# Mutating a nanobody against the recombinase XerC

The target is the site-specific recombinase XerC from Candidatus Accumulibacter.

Target sequence: MAQIKFGKISLQGLALPPAGKRLTVYDTKVPKLALRVTPAGTKTFYVVKRAGTEMAWVKLGAFPEMTVEKAQAEAERILGEFASGANPAEARRTFKAEPTLTKFFTEYGTRHGEKLVVWRDMQQRFRDYLQKPLGDQKLTSITRTMIARALSELEKAGKAPATVKLVRALASGIFGKAIEWGYLESNPAQGVKVAGRTVSRDCAD

Starting nanobody, numbered sequentially along the chain: QVQLVESGGGLVQVGGSLRLSCVVSGSVSLNLFVGWYRQAPGKRREMVADISPEGTTDYAGSVKGRFTISRDNAKKTSYLQMNNVKPEDTGVYYCRLELLEDYWGQGTQVTVSS

Modelled complex:
Amino acid sequence: MAQIKFGKISLQGLALPPAGKRLTVYDTKVPKLALRVTPAGTKTFYVVKRAGTEMAWVKLGAFPEMTVEKAQAEAERILGEFASGANPAEARRTFKAEPTLTKFFTEYGTRHGEKLVVWRDMQQRFRDYLQKPLGDQKLTSITRTMIARALSELEKAGKAPATVKLVRALASGIFGKAIEWGYLESNPAQGVKVAGRTVSRDCAD
Amino acid sequence: QVQLVESGGGLVQVGGSLRLSCVVSGSVSLNLFVGWYRQAPGKRREMVADISPEGTTDYAGSVKGRFTISRDNAKKTSYLQMNNVKPEDTGVYYCRLELLEDYWGQGTQVTVSS
Repeated sequence: MAQIKFGKISLQGLALPPAGKRLTVYDTKVPKLALRVTPAGTKTFYVVKRAGTEMAWVKLGAFPEMTVEKAQAEAERILGEFASGANPAEARRTFKAEPTLTKFFTEYGTRHGEKLVVWRDMQQRFRDYLQKPLGDQKLTSITRTMIARALSELEKAGKAPATVKLVRALASGIFGKAIEWGYLESNPAQGVKVAGRTVSRDCAD
Repeated sequence: QVQLVESGGGLVQVGGSLRLSCVVSGSVSLNLFVGWYRQAPGKRREMVADISPEGTTDYAGSVKGRFTISRDNAKKTSYLQMNNVKPEDTGVYYCRLELLEDYWGQGTQVTVSS
């Protein structure tokens, strides 16, 4: 990857790529900060960051309207949030509006669960069985397969079928409120099998 | 390891249509620059289309209005829909991912016949 020290003069002086090509250069000060240059002369800042288990680009702004110093500061802020393991909650919520399952479960508790007689049991069941396999996943990213895998691991660990059924019911109830509150359009827990019961549903995987 | 596999190439008649696919594996998302390039015999590899992380598309003038680049992030697949193909569209088509390093597929042959 091509690296230069980012500065107003160095970025203004970049040779434009020929038609059919793009130029990408990286900052030596902030190594994952990139500038992408088109043949038309458009220069756009991006930062390369980890999004879950995968790497992705995040657009920051156009040069020269966004200054080098501002691009470096924003890139460092974004990279620092991931490097520290800090929750990027405060100023960034509107851009990452989708909650994780764990974060949604907190809202679920505040708006609904705390009124239930069995709330303490539900909290313990979430902590014990759902938080590790699914808790860090965004609600919209949780699939039926992921839920089925989490339940299957409980079965392999020797949990009673009644326990596995309660965990599935908890998941279904959480996602049901996610639909009711506008976070989802379908319940990913729907149709997931529980061992030790006849599958009464029309479809099984 | 990031790996790109193109498919969908073959023989197509002038004026016909063909859809190329590029399946991506490894620890990358398609929220990056994805491009399609082609190389005719004796010519340099040239950009045909690309799509930015935010979804903005760009096309070579020679294919604008005829080709469409798209991607499906859930399937980690990029598509190049080629409509109204011409003899000059003949060549090997490569997909490209731009990250910290460039990743290229092995290419798929497209041959336009009259």

All structures and binding outcomes here are computed predictions, not experimental measurements.

## 1. Glu98 to Lys

In the starting design, our initial baseline, Glu98 of CDR3 forms a salt bridge with the target's Arg36, hydrogen-bonds to Thr24, and meets Trp57 through both side chain and backbone. With Lys here, the candidate is predicted to bind worse and cannot be placed reliably on the target. Reversing the charge probably turns attraction to Arg36 into repulsion, so Glu98 stays.

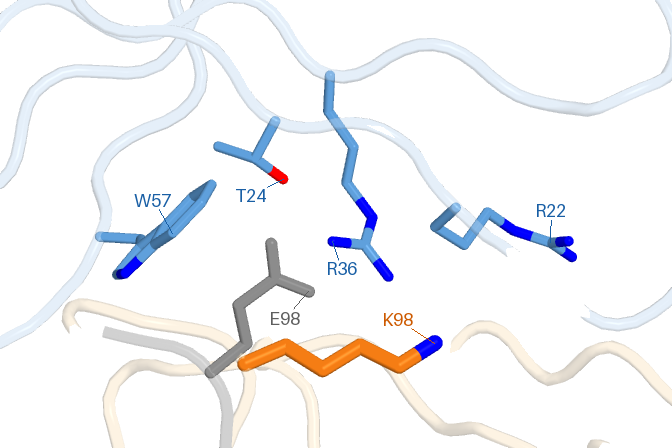
Glu98 to Lys, laid onto the earlier pose near Arg22, Thr24, Arg36 and Trp57, with the old side chain gray, the new one orange and target residues blue. Each close-up shows one of several predicted models, with close polar atoms joined by dashes; the text counts only contacts that most of the models share.

## 2. Phe33 to His

Phe33 in CDR1 rests against the target's Arg36, Tyr46 and Trp57. The His candidate is predicted to bind worse, and its position on the target is uncertain. A smaller, more polar ring is likely a poorer partner for this largely aromatic patch. The baseline keeps Phe.

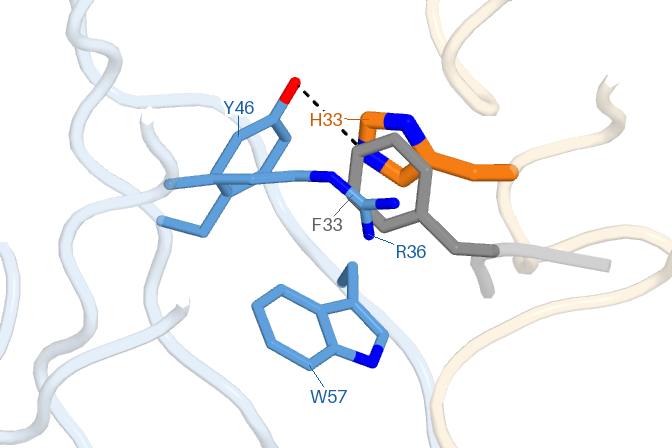
Phe33 to His, with the target's Arg36, Tyr46 and Trp57.

## 3. Ser52 to Asn

Ser52 in CDR2 only grazes the target's Tyr46. Changing it to Asn leaves predicted binding about the same. Asn is just as peripheral, while elsewhere the binder loses Ser29's side-chain hydrogen bond to Met55 and Asp50's salt bridge to Arg36, apparently at little cost. The baseline stands.

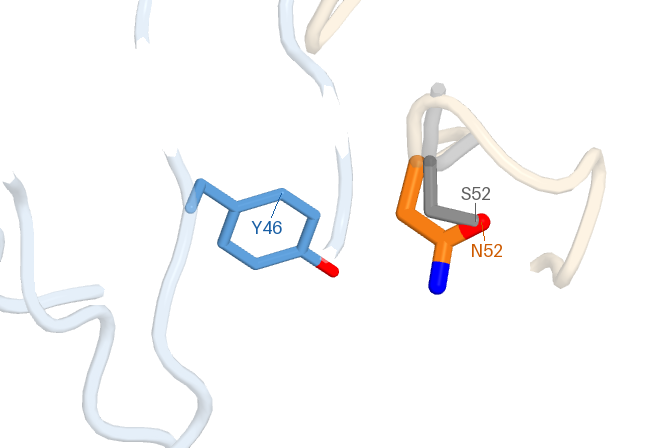
Ser52 to Asn, beside the target's Tyr46.

## 4. Leu100 to Pro

Leu100 in CDR3 lies against the target's Met1, Tyr26 and Val48. The Pro candidate is predicted to bind about as well as the baseline. Pro retains only the Val48 contact, which suggests that Leu's other contacts contribute little. The mutation is not adopted.

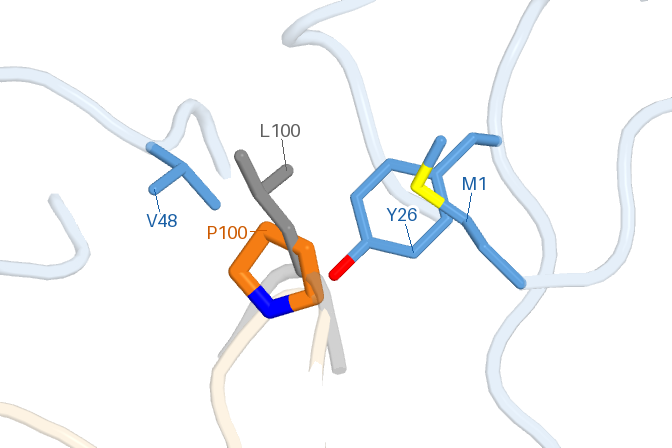
Leu100 to Pro, with the target's Met1, Tyr26 and Val48.

## 5. Ser27 to Arg and Pro53 to Trp

Ser27 in CDR1 makes a backbone-to-backbone hydrogen bond with the target's Met55, and Pro53 in CDR2 nestles against Tyr46 and Trp57. The double mutant is predicted to bind worse, with no dependable binding arrangement. Trp may be too large for the space Pro occupies, but Arg could also be responsible. Neither is kept.

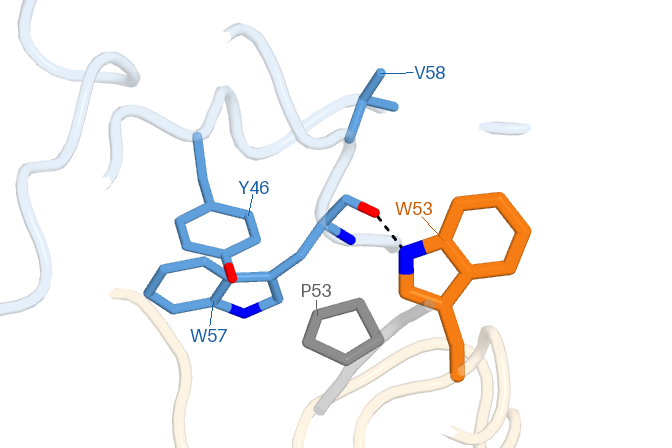
Pro53 to Trp, with the target's Tyr46, Trp57 and Val58.

## 6. Leu100 to Phe

Here Phe replaces the CDR3 Leu that touches the target's Met1, Tyr26 and Val48. Predicted binding is essentially unchanged. The ring preserves those contacts and also reaches Lys32, so touching more of the target is not necessarily an advantage. The baseline retains Leu.

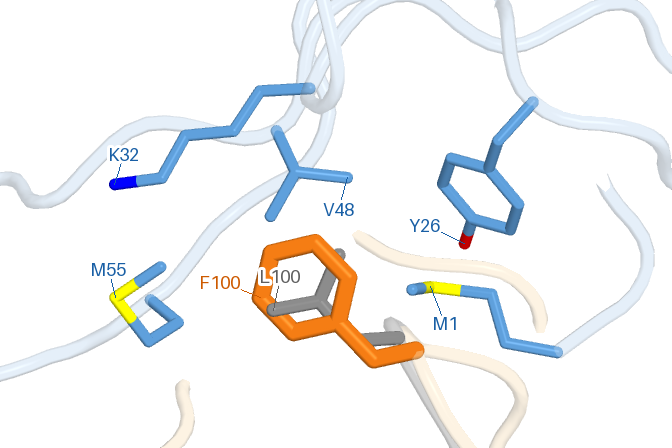
Leu100 to Phe, with the old binder laid onto the new pose beside the target's Met1, Tyr26, Lys32, Val48 and Met55.

## 7. Asn31 to Ile

Asn31 in CDR1 pairs its backbone with that of the target's Trp57. With Ile, the candidate is predicted to bind much as before. The hydrogen bond survives and Ile adds a contact with Ala56. This position probably tolerates the swap because its main interaction uses the backbone. Asn remains.

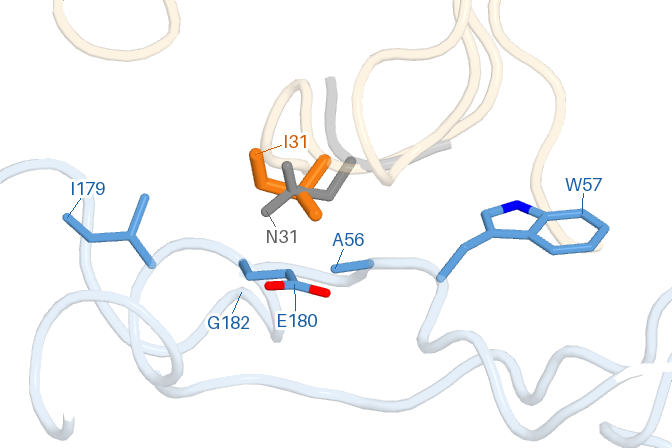
Asn31 to Ile, with the target's Ala56, Trp57, Ile179, Glu180 and Gly182.

## 8. Leu32 to Ala and Leu99 to Phe

Leu32 in CDR1 leans on the target's Trp57. Leu99 in CDR3 touches Met55 and hydrogen-bonds through its backbone to Tyr26. This candidate is predicted to bind far better and becomes the baseline.

Ala32 hardly reaches Trp57, whereas Phe99 keeps the Tyr26 bond and spreads across the target's Val48, Met55, Ala56 and Trp57. The binder gives up Asp50's salt bridge to Arg36, Glu98's hydrogen bond to Thr24 and Leu100's contact with Val48. A broad ring plausibly covers this hydrophobic strand surface well, and Ala may make room for it, but their contributions cannot be separated.

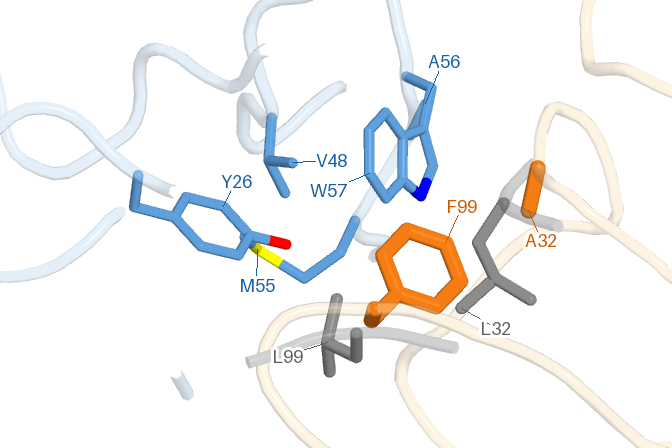
Leu99 to Phe and Leu32 to Ala, with the target's Tyr26, Val48, Met55, Ala56 and Trp57.

## 9. Ser52 to Thr

In the new baseline, Ser52 of CDR2 has no consistent contact with the target. The Thr candidate is predicted to bind better and is carried forward. Thr only brushes the target's Tyr46, as Asn did, so contacts do not explain the gain. Its branched side chain might steady the loop.

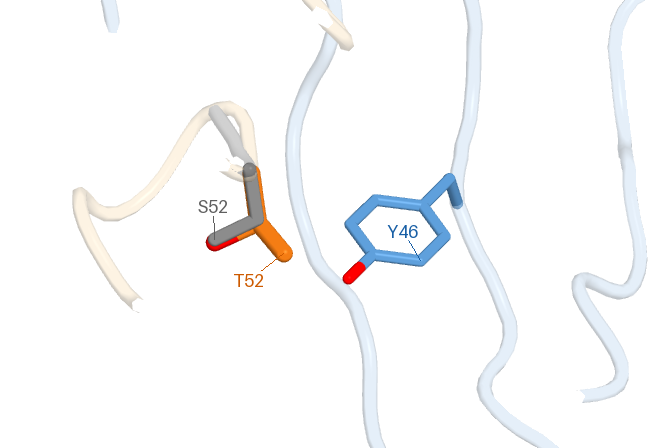
Ser52 to Thr, beside the target's Tyr46.

## 10. Ser27 to Leu and Ser29 to Gly

Both CDR1 serines hydrogen-bond, backbone to backbone, with the target's Met55. The side chain of Ser29 also bonds to that backbone and touches the target's Glu54. Together, the mutations are predicted to make binding worse and are set aside. The backbone pairing persists, but Gly loses Ser29's other interactions. That is a plausible cause, though Leu27 may also contribute.

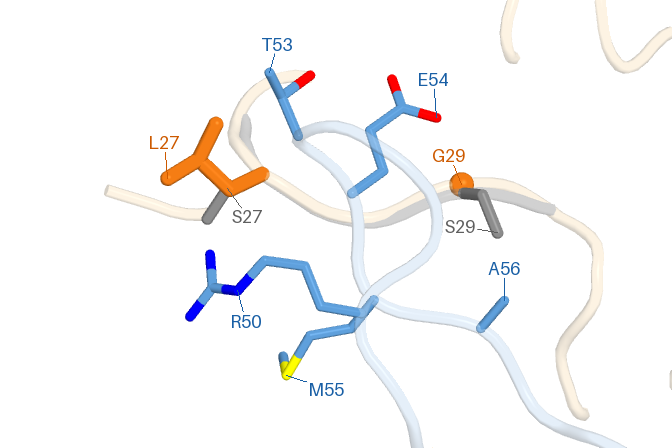
Ser27 to Leu and Ser29 to Gly, with the target's Arg50, Thr53, Glu54, Met55 and Ala56.

## 11. Ser29 to Gly

Now Gly alone replaces the serine that touches the target's Glu54 and hydrogen-bonds to Met55. This candidate is predicted to bind worse, so Ser29 stays. Gly makes only glancing contact with either residue, and even the backbone bond is gone. The mutation is therefore unfavorable without Leu27, probably because it removes a hydroxyl and loosens the loop.

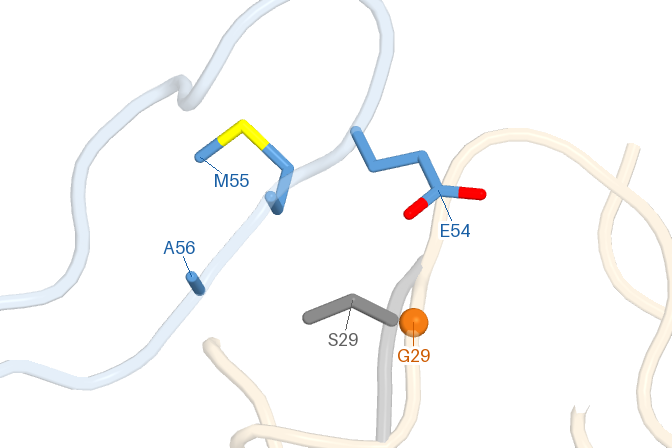
Ser29 to Gly, with the target's Glu54, Met55 and Ala56.

## 12. Val28 to Thr and Pro53 to Gly

Val28 in CDR1 skims the target's Glu54 and Met55, while Pro53 in CDR2 sits against Tyr46 and Trp57. The candidate is predicted to bind far worse, and no trustworthy complex emerges. Gly lacks Pro's rigidity and nonpolar surface, making it the likelier cause, although neither mutation is tested alone. Both are dropped.

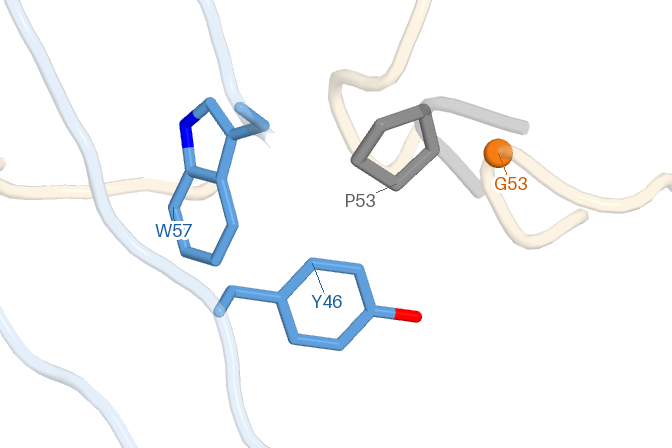
Pro53 to Gly, with the target's Tyr46 and Trp57.

## 13. Leu100 to Met

In the current baseline, Leu100 of CDR3 rests only on the target's Tyr26. With Met, the candidate is predicted to bind better and becomes the baseline. Met keeps that contact and reaches the target's Met1, perhaps because an unbranched, flexible chain fits well beside Phe99. The earlier Pro and Phe candidates had Leu99 as their neighbor, so they are not directly comparable.

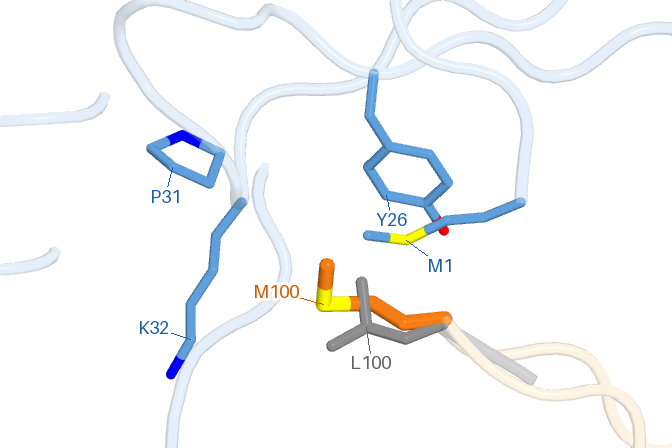
Leu100 to Met, with the target's Met1, Tyr26, Pro31 and Lys32.

## 14. Asp58 to Ser

Asp58 in CDR2 forms a salt bridge with Arg22 in a target loop. Substituting Ser makes little difference to predicted binding. Ser scarcely reaches Arg22, but the binder's Asp50 still pairs with it, which may make the lost bridge dispensable. The baseline keeps Asp58.

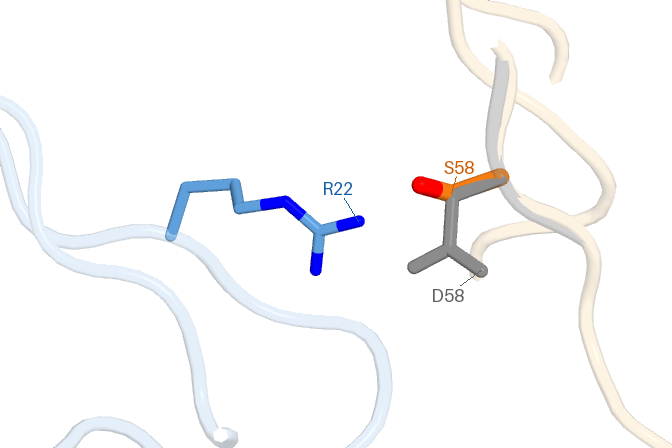
Asp58 to Ser, with the old binder laid onto the new pose beside the target's Arg22.

## 15. Ala32 to Tyr

Ala32 in CDR1 makes only faint contact with the target's Trp57. The Tyr candidate is predicted to bind far worse and has no well-defined placement. Leu was accommodated here alongside Leu99, but a bulky ring may crowd Trp57 or the binder's own Phe99. Ala is retained.

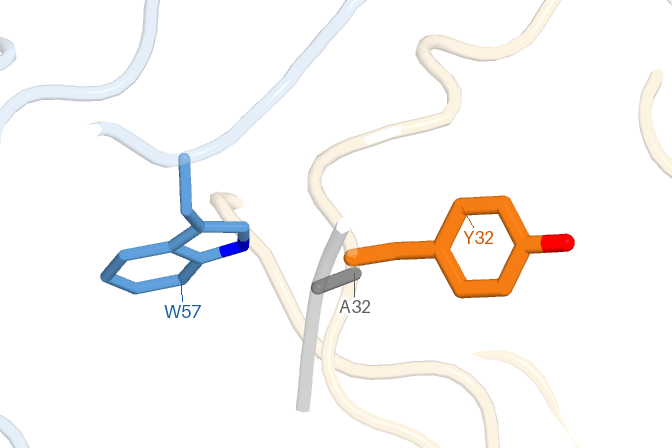
Ala32 to Tyr, laid onto the earlier pose beside the target's Trp57.

## 16. Ser29 to Met

Met now replaces the CDR1 serine that touches the target's Glu54 and bonds to the Met55 backbone. The candidate is predicted to bind far worse. Met29 keeps the backbone pairing and touches Glu54 and Ala56, but the side-chain hydrogen bond disappears, as does the backbone bond between the binder's Asn31 and Trp57. Like Gly, Met lacks a hydroxyl, and its bulk may also push CDR1 off the target strand. Ser29 stays.

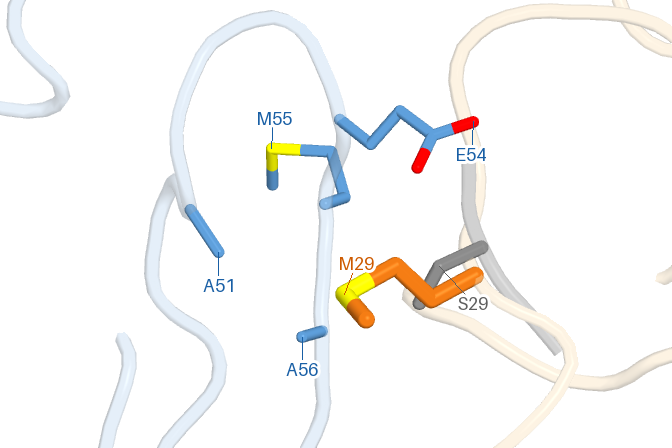
Ser29 to Met, with the target's Ala51, Glu54, Met55 and Ala56.

## 17. Thr52 to Ser and Phe99 to Leu

These mutations restore two starting residues. Thr52 lightly touches the target's Tyr46, while Phe99 covers Val48, Met55, Ala56 and Trp57 and bonds through its backbone to Tyr26. The candidate is predicted to bind far worse and is not kept.

Ser52 has no lasting contact, and Leu99 retains Phe's partners except Val48. Elsewhere, the binder's Ser29 loses its side-chain bond to Met55 and its Glu54 no longer rests on Tyr46. A restored salt bridge from Asp50 to Arg36 and a contact from Met100 to Val48 do not compensate. Candidate 9 suggests that losing Thr explains part of the decline, and the smaller surface of Leu may explain the rest.

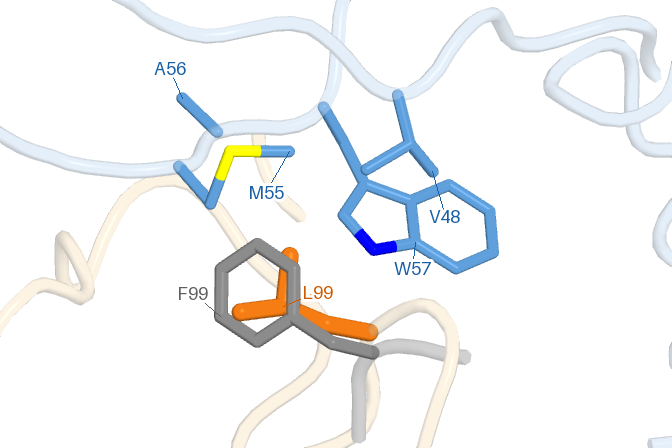
Phe99 to Leu, with the target's Val48, Met55, Ala56 and Trp57.

## 18. Phe33 to Leu

Leu replaces the CDR1 ring lying against the target's Arg36, Tyr46 and Trp57. This candidate is predicted to bind far worse, and its docking is unresolved. Leu is hydrophobic but not aromatic, while His was aromatic but more polar, so the site probably needs a large, nonpolar ring. Phe33 stays.

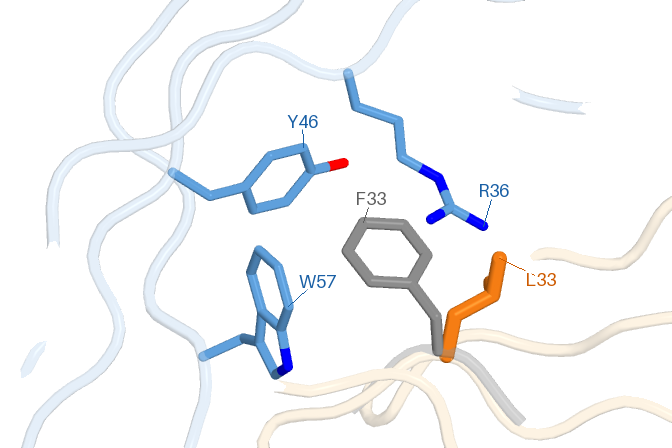
Phe33 to Leu, laid onto the earlier pose beside the target's Arg36, Tyr46 and Trp57.

## The best design and what XerC asks of a binder

Candidate 13 is the best overall, combining Leu32 to Ala, Ser52 to Thr, Leu99 to Phe and Leu100 to Met. It is predicted to bind far better than the starting nanobody, with a confidently modelled interface.

Final sequence: QVQLVESGGGLVQVGGSLRLSCVVSGSVSLNAFVGWYRQAPGKRREMVADITPEGTTDYAGSVKGRFTISRDNAKKTSYLQMNNVKPEDTGVYYCRLEFMEDYWGQGTQVTVSS

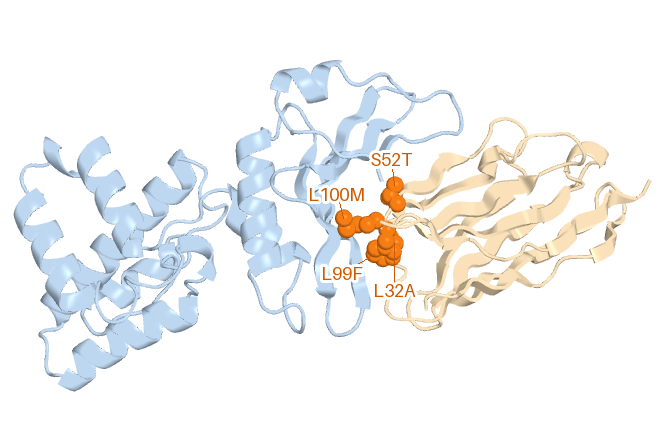
The final complex, with the target pale blue, the binder pale orange and side chains that differ from the start as orange spheres.

The predictions favor a binder that surrounds the target's Trp57 with nonpolar rings. Phe33 covers Arg36, Tyr46 and Trp57, and Phe99 covers Val48 and the strand from Met55 to Trp57, preferably with a small Ala at binder position 32. Pro53 also seems worth preserving, though it was only changed alongside other residues. At the margins, Thr is favored at binder position 52 and a flexible Met at 100.

Polar interactions appear to hold this core in position. The backbones of the binder's Ser27, Ser29 and Asn31 pair with the target's Met55 and Trp57, with a small, hydroxyl-bearing side chain preferred at 29. The binder's Glu98 supplies a negative charge opposite Arg36. The salt bridge from Asp58 looks optional, while those from the binder's Asp50, Glu54 and Lys76 to the target's Arg22, Lys59 and Glu54, respectively, are never tested by mutation.

On the binder, the predictions argue against a positive charge at 98, a smaller or more polar residue at 33, a bulky ring at 32, and either Gly or a long hydrophobic chain at 29.